The target is the competence protein ComFB from Actinomycetes; this sequence may be one domain of it.

Target sequence: MESADYLKRIDSLENEVASLKDVLLTLVGCVQYSADKPYDAYLCRMFLSNTERVNLTLILGGITTRLKGEKHSAKPKAPLADNASLMAAYDDEPMSVPEAIDLLSQVVGSANAAGVLTAFNQQYQNGLEFG

Starting design, a 79-residue minibinder and the first incumbent: GAEEKVEEVFRRNKPLADLFSPELQRKIRRLFVEAVRELGATEEELEEALRTLAATSSNSDEIDEGMRRFREEVRRERQ

Predicted starting complex, target first:
Amino acid sequence: MESADYLKRIDSLENEVASLKDVLLTLVGCVQYSADKPYDAYLCRMFLSNTERVNLTLILGGITTRLKGEKHSAKPKAPLADNASLMAAYDDEPMSVPEAIDLLSQVVGSANAAGVLTAFNQQYQNGLEFG
Amino acid sequence: GAEEKVEEVFRRNKPLADLFSPELQRKIRRLFVEAVRELGATEEELEEALRTLAATSSNSDEIDEGMRRFREEVRRERQ
């Protein structure tokens, strides 16, 4: 296979990736304010990596348990235990809403902290009230 | 039974389960049922397994490896 054939294939793949990106951005525009899945809709606006999305979801799960005054069934183990924000979310003490917002601000920034918590609570019907 | 235990774990941990495609969720359910039947895996052990799989596994082969490690850990803890 000649070098020109490889360059042509690379160009074709790059064009396909660009087209997929355009479709994805259009879909984000269609769904980013969905009332049906508000957490997923909020995430579409944040452009997180898969790892960041997994970590945020785990953190929100831990926070929600503590906000409800419930106990965790188990604490995260390695390699998850290496993430300080995640381990803070899985502390045993009940958590106040201001404490939850402070922790989430460290993870997603102060502009997103309250919104993402609200969206997560709405989508998963946790029954929490934030005013 | 084992199936009911696994469904309860998935229901209680829906946000984590939603991180996987439906195909992968079906595979994880099957592997969890096997772990309950063969090793007596508890709901707490399955919940931690689900967290670990979510953090480490995005395809079928990685799920298989994650479950292999989980089963080894369960066996070791029973000794």

Every structure and every binding outcome described here is a computer prediction; nothing was measured in a lab.

Problem: I'd welcome your opinion on whether T52→I, in helix 4 of the binder, pushes its affinity for the target up or down.

Solution: Up, according to the prediction. T52 makes only marginal contact with the target's L80. I52 sits lightly against both A78 and L80, while the binder's neighbouring R51 now packs against L80 as well. The contact changes are small, but a greasier side chain plausibly suits these nonpolar target residues better than threonine's hydroxyl. I52 is carried forward into the new incumbent.

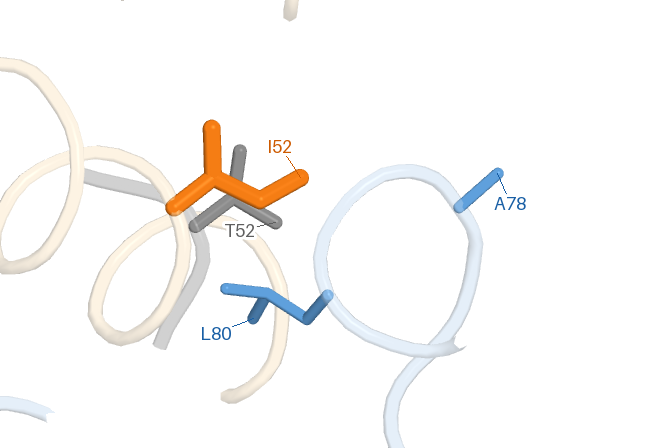
T52→I beside the target's A78 and L80, with the old side chain in gray, the new one in orange and the target's residues in blue. The close-ups each come from a single predicted structure, whose polar contacts are dashed; the text follows the consensus of the predictions, so the two can differ.

Problem: Estimate whether D18→E, in the binder's helix 2, improves, impairs, or maintains binding.

Solution: It likely impairs binding. D18 hydrogen-bonds to the target's Y124, and E18 still does. The charge is the same too, so the difference is one of length. Elsewhere, the binder's L19 loses its contact with the target's R53, while the binder's A54 gains one with the target's V54. Perhaps the longer side chain is harder to accommodate here without disturbing its neighbours. The incumbent keeps D18.

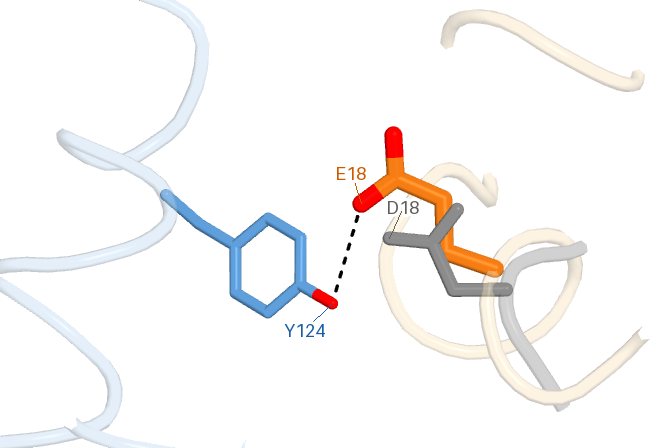
D18→E at the target's Y124.

Problem: What does S58→R, in a loop of the binder, do to binding?

Solution: Nothing notable; binding is predicted to hold steady. S58 has no lasting contact with the target, whereas R58 lies against the target's N50. That is a new contact without a visible benefit, and the contacts don't say why. One possibility is that a long, flexible, charged side chain gains little from resting on a single polar residue. The incumbent stays as it was, with S58.

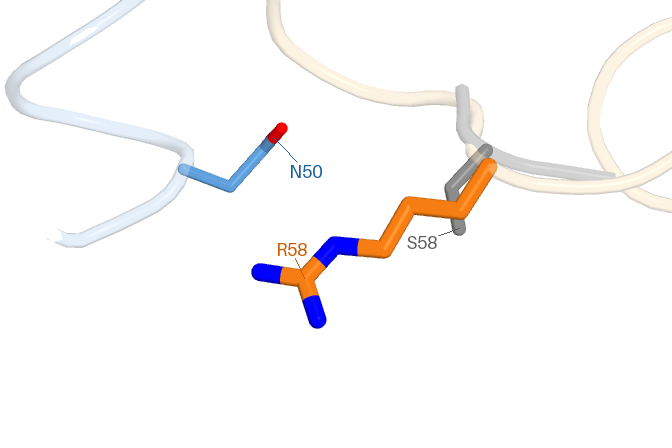
S58→R near the target's N50.

Problem: Does the E77→A variant, changed in the binder's helix 5, lose affinity for the target?

Solution: No, affinity is predicted to be preserved. The binder's E77 only grazes the target's K77, and A77 doesn't reach the target at all. Opposite charges attract, so this pairing might look valuable on paper. A contact this slight, however, probably contributes little. The mutation isn't adopted, and E77 remains in the incumbent.

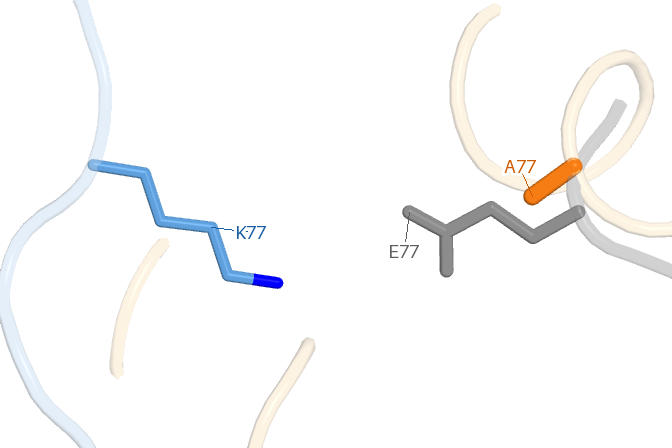
E77→A near the target's K77.

Problem: Indicate whether L19→F, in the binder's helix 2, raises, lowers, or preserves binding to the target.

Solution: The prediction is that it lowers it. L19 packs against the target's R53, V54 and T57, and F19 touches the same three residues. The list of contacts therefore doesn't explain the loss. Both side chains are nonpolar, so the likelier issue is size: phenylalanine's rigid ring may fit this spot less comfortably than leucine. The incumbent keeps L19.

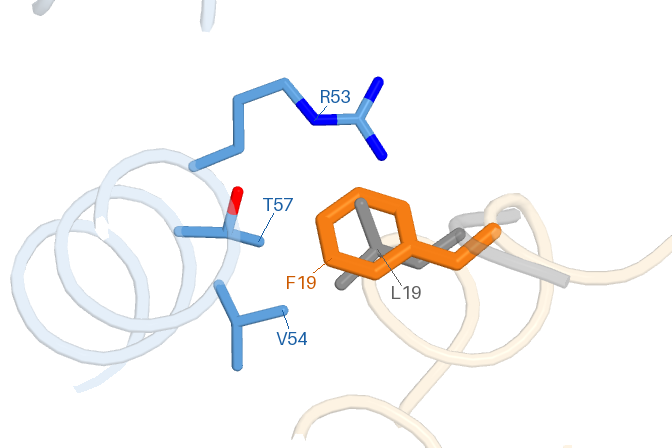
L19→F against the target's R53, V54 and T57.

Problem: How does P15→T, in the binder's helix 2, look for binding?

Solution: Poor; binding is predicted to deteriorate badly. P15 rests against two aromatic residues of the target, F120 and Y124. With T15, the prediction no longer settles on a placement it can trust, so there are no new contacts to read. Threonine is more polar than proline, which may make it a weaker partner for those two rings. P15 stays in the incumbent.

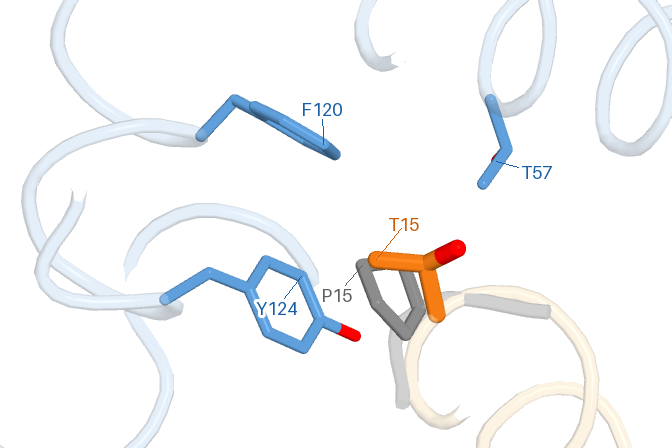
P15→T near the target's T57, F120 and Y124.

Problem: I'd welcome your opinion on whether L16→V, also in helix 2, pushes the affinity of the binder up or down.

Solution: Up, the model expects. L16 packs against the target's L58, and V16 does the same with a smaller side chain that is still nonpolar. Around it, the binder's I52 gains a contact with P79, while R51 gives up its contacts with P76 and L80. That mixed exchange doesn't clearly account for the gain, though a slimmer side chain may simply fit better against L58. V16 joins I52 in the new incumbent.

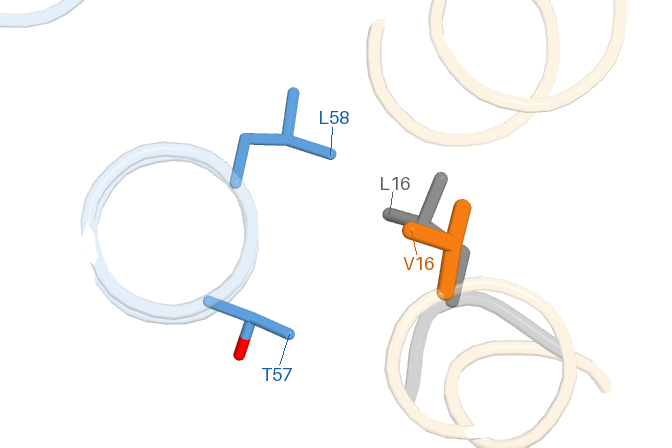
L16→V near the target's T57 and L58.

Problem: Estimate whether D18→Y improves, impairs, or maintains binding.

Solution: It likely impairs binding, and severely. D18 is the binder's hydrogen-bonding partner for the target's Y124. With Y18 in its place, no reliable placement on the target emerges, so the fate of that bond can't be read. The change swaps a small, negatively charged side chain for a large aromatic one, and the added bulk may be too much for this position. D18 stays.

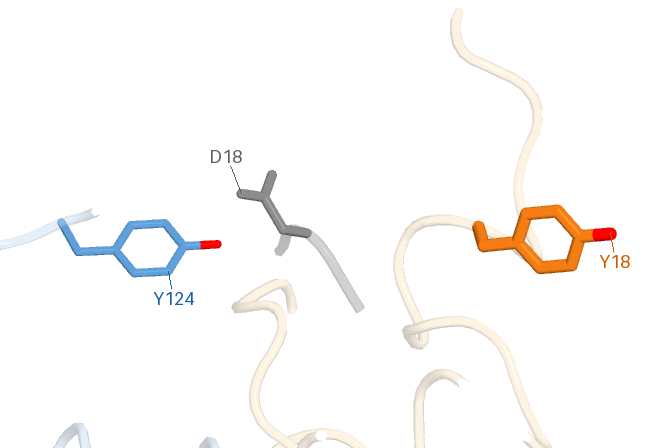
D18→Y at the target's Y124, with the variant laid onto the earlier design's pose.

Problem: What does A54→M, in the binder's helix 4, do to binding?

Solution: It weakens binding greatly, by prediction. The binder's A54 only brushes the target's V54, while M54 packs firmly against it. Yet the binder's L19 loses its contact with R53, and I52 loses P79. Methionine is nonpolar, like alanine, but much longer, so it may win its own contact at its neighbours' expense. The incumbent keeps A54.

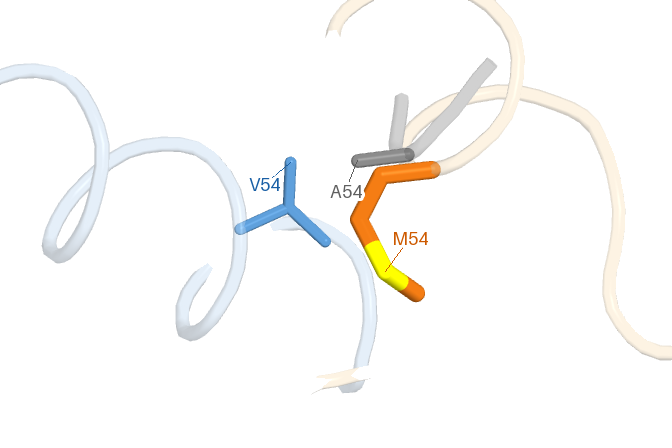
A54→M against the target's V54.

Problem: Does the R51→Y variant, changed in helix 4 of the binder, lose affinity for the target?

Solution: Yes, a large loss of affinity is predicted. R51 packs against the target's L58 and Y90, and its side chain hydrogen-bonds to the backbone of A74. Y51 keeps L58 and packs against A74, but the hydrogen bond and the Y90 contact disappear. Other binder residues let go too: K14 of Y124, L19 of R53, and E48 of P76. What tyrosine gains here probably doesn't repay those losses. R51 remains.

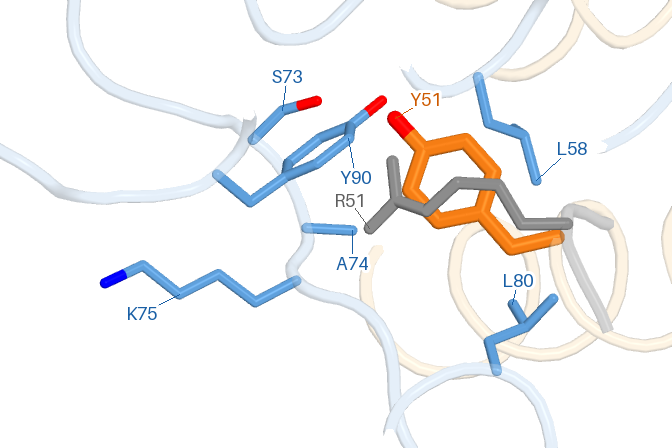
R51→Y near the target's L58, S73, A74, K75, L80 and Y90.

Problem: Indicate whether I52→E, in the binder's helix 4, raises, lowers, or preserves binding to the target.

Solution: It lowers it, the prediction says. I52 packs against the target's P79 and L80. E52 has only faint contact with A78 and L80, although the binder's A55 picks up L80 nearby. A negatively charged side chain is a poor match for nonpolar neighbours like these, which probably explains the drop. The incumbent holds on to I52.

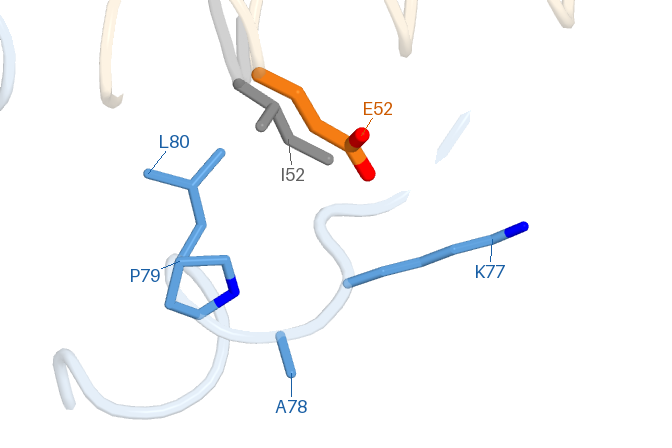
I52→E near the target's K77, A78, P79 and L80.

Problem: How does P15→G look for binding?

Solution: Poor; a steep decline is predicted. P15 packs against the target's F120 and Y124. In the variant, the whole binder is placed differently, and G15 has just a light touch on L80. Glycine has no side chain to offer the two aromatic rings, so losing that nonpolar surface is a reasonable suspect. P15 stays put.

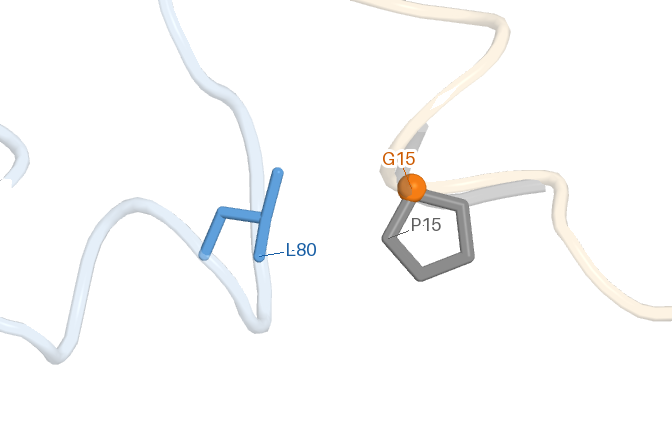
P15→G near the target's L80, with the old binder laid onto the new pose.

Problem: I'd welcome your opinion on whether R51→F pushes the affinity of the binder up or down.

Solution: Up, in the model's estimate. R51's hydrogen bond to the backbone of A74 is gone, but F51 packs against the target's L58, A74, K75, P76 and Y90. Nearby, the binder's E47 now packs on S73, A55 reaches L80, and E48 forms a salt bridge with K77 in place of its hydrogen bond to that residue's backbone. E48 does lose P76, and I52 loses P79. A fully nonpolar ring plausibly suits this largely greasy patch; tyrosine, which fared badly here, differs from it by one polar hydroxyl. F51 enters the incumbent alongside I52 and V16.

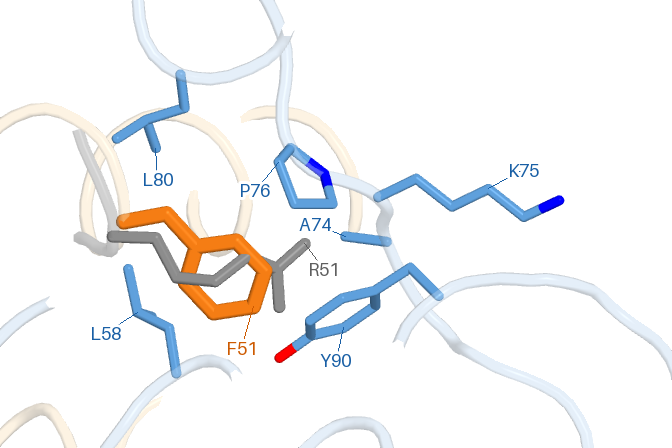
R51→F among the target's L58, A74, K75, P76, L80 and Y90.

Problem: Estimate whether E47→T, in the binder's helix 4, improves, impairs, or maintains binding.

Solution: It likely maintains binding. E47 hydrogen-bonds to the target's S73 and packs against S73 and A74. T47 keeps only A74, and the binder's F51 loses its contact with K75. Since the prediction hardly responds, the hydrogen bond to S73 is probably worth little overall, as can happen when polar groups would otherwise bond to water. The incumbent keeps E47.

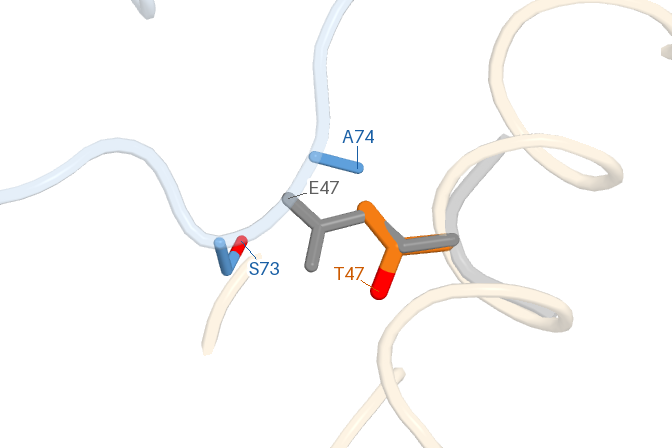
E47→T near the target's S73 and A74.

Problem: What does L19→K, in the binder's helix 2, do to binding?

Solution: It weakens binding drastically, as predicted. L19 packs against the target's R53, V54 and T57. With K19, no dependable placement is found. Lysine brings a positive charge to a spot beside R53, which is also positive, and gives up leucine's fully nonpolar character next to V54. Either would plausibly hurt. L19 remains in the incumbent.

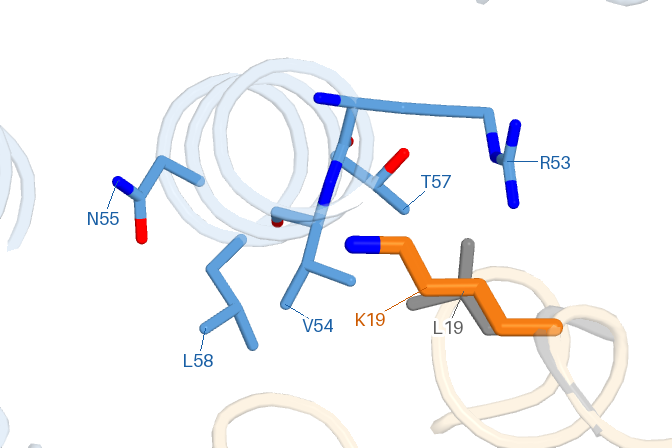
L19→K near the target's R53, V54, N55, T57 and L58, with the variant laid onto the earlier design's pose.

Problem: Does the K14→Y variant, changed in helix 2 of the binder, lose affinity for the target?

Solution: Yes, much of the affinity is lost, by prediction. K14 packs against the target's Y124, and so does Y14, so the direct contact gives no explanation. The visible change is at the binder's F51, which loses A74 and K75. The bulkier aromatic side chain may be upsetting how the rest of the binder settles, but that is only a guess. K14 stays.

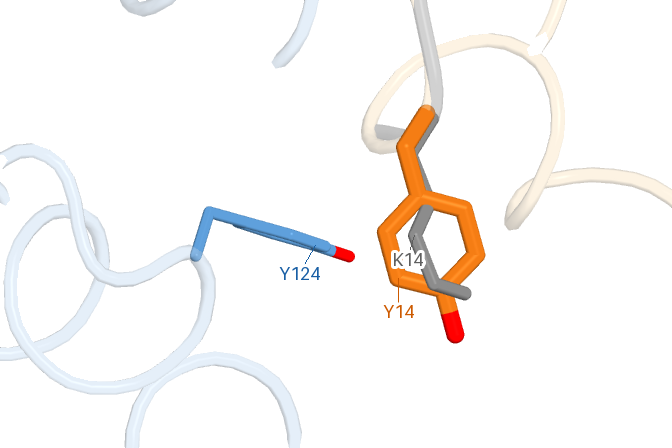
K14→Y against the target's Y124.

Problem: Indicate whether F51→T, in the binder's helix 4, raises, lowers, or preserves binding to the target.

Solution: It lowers it sharply, according to the prediction. F51 packs against the target's L58, A74, K75, P76 and Y90; T51 keeps only L58. The binder's E47 also loses its packing on S73 and A74. Threonine is small and partly polar, so it probably can't cover the surface that phenylalanine does. F51 is retained.

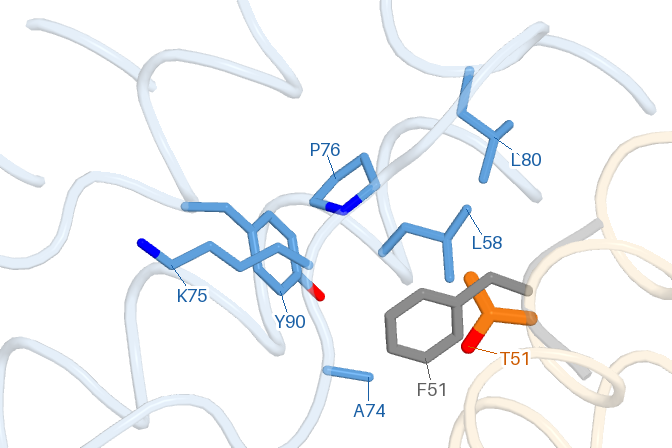
F51→T near the target's L58, A74, K75, P76, L80 and Y90.

The best design overall is therefore the starting sequence with L16→V/R51→F/T52→I, and it is predicted to bind far better than the start.

Final design: GAEEKVEEVFRRNKPVADLFSPELQRKIRRLFVEAVRELGATEEELEEALFILAATSSNSDEIDEGMRRFREEVRRERQ

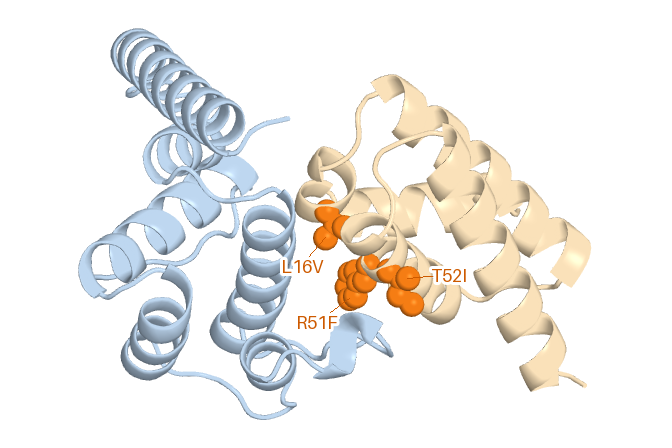
The whole final complex, with the target in pale blue, the binder in pale orange and the side chains that differ from the start as orange spheres.

What does this target want from a binder? The predictions favor two helices working together.

On helix 2, they favor proline at position 15, against the target's F120 and Y124; threonine and glycine both do much worse. Position 19 favors leucine beside R53, V54 and T57: phenylalanine costs some predicted binding, and lysine far more. Position 18 favors a short, acidic side chain that hydrogen-bonds to Y124, since glutamate is worse and tyrosine much worse. Position 16 favors a compact nonpolar residue against L58, with valine ahead of leucine. At position 14, lysine is preferred to tyrosine, for reasons the contacts leave open.

On helix 4, position 51 matters most among those tried. It favors phenylalanine, which spreads over L58, A74, K75, P76 and Y90. Arginine is a workable second choice, while tyrosine and threonine fall far behind. Position 52 favors a nonpolar side chain near A78, P79 and L80, with isoleucine ahead of both threonine and glutamate. Position 54 favors staying small: methionine gains a contact with V54, yet the design suffers badly.

Some positions look forgiving. Changing E47, S58 or E77 makes little predicted difference, even when a polar contact comes or goes. E48, which forms a salt bridge with the target's K77 in the final design, was never varied, so its worth is untested.

The things to avoid, then, are charge against the nonpolar patches, extra bulk at positions 18, 19 and 54, and the assumption that another contact means tighter binding. S58→R and A54→M each add one, and neither is predicted to help.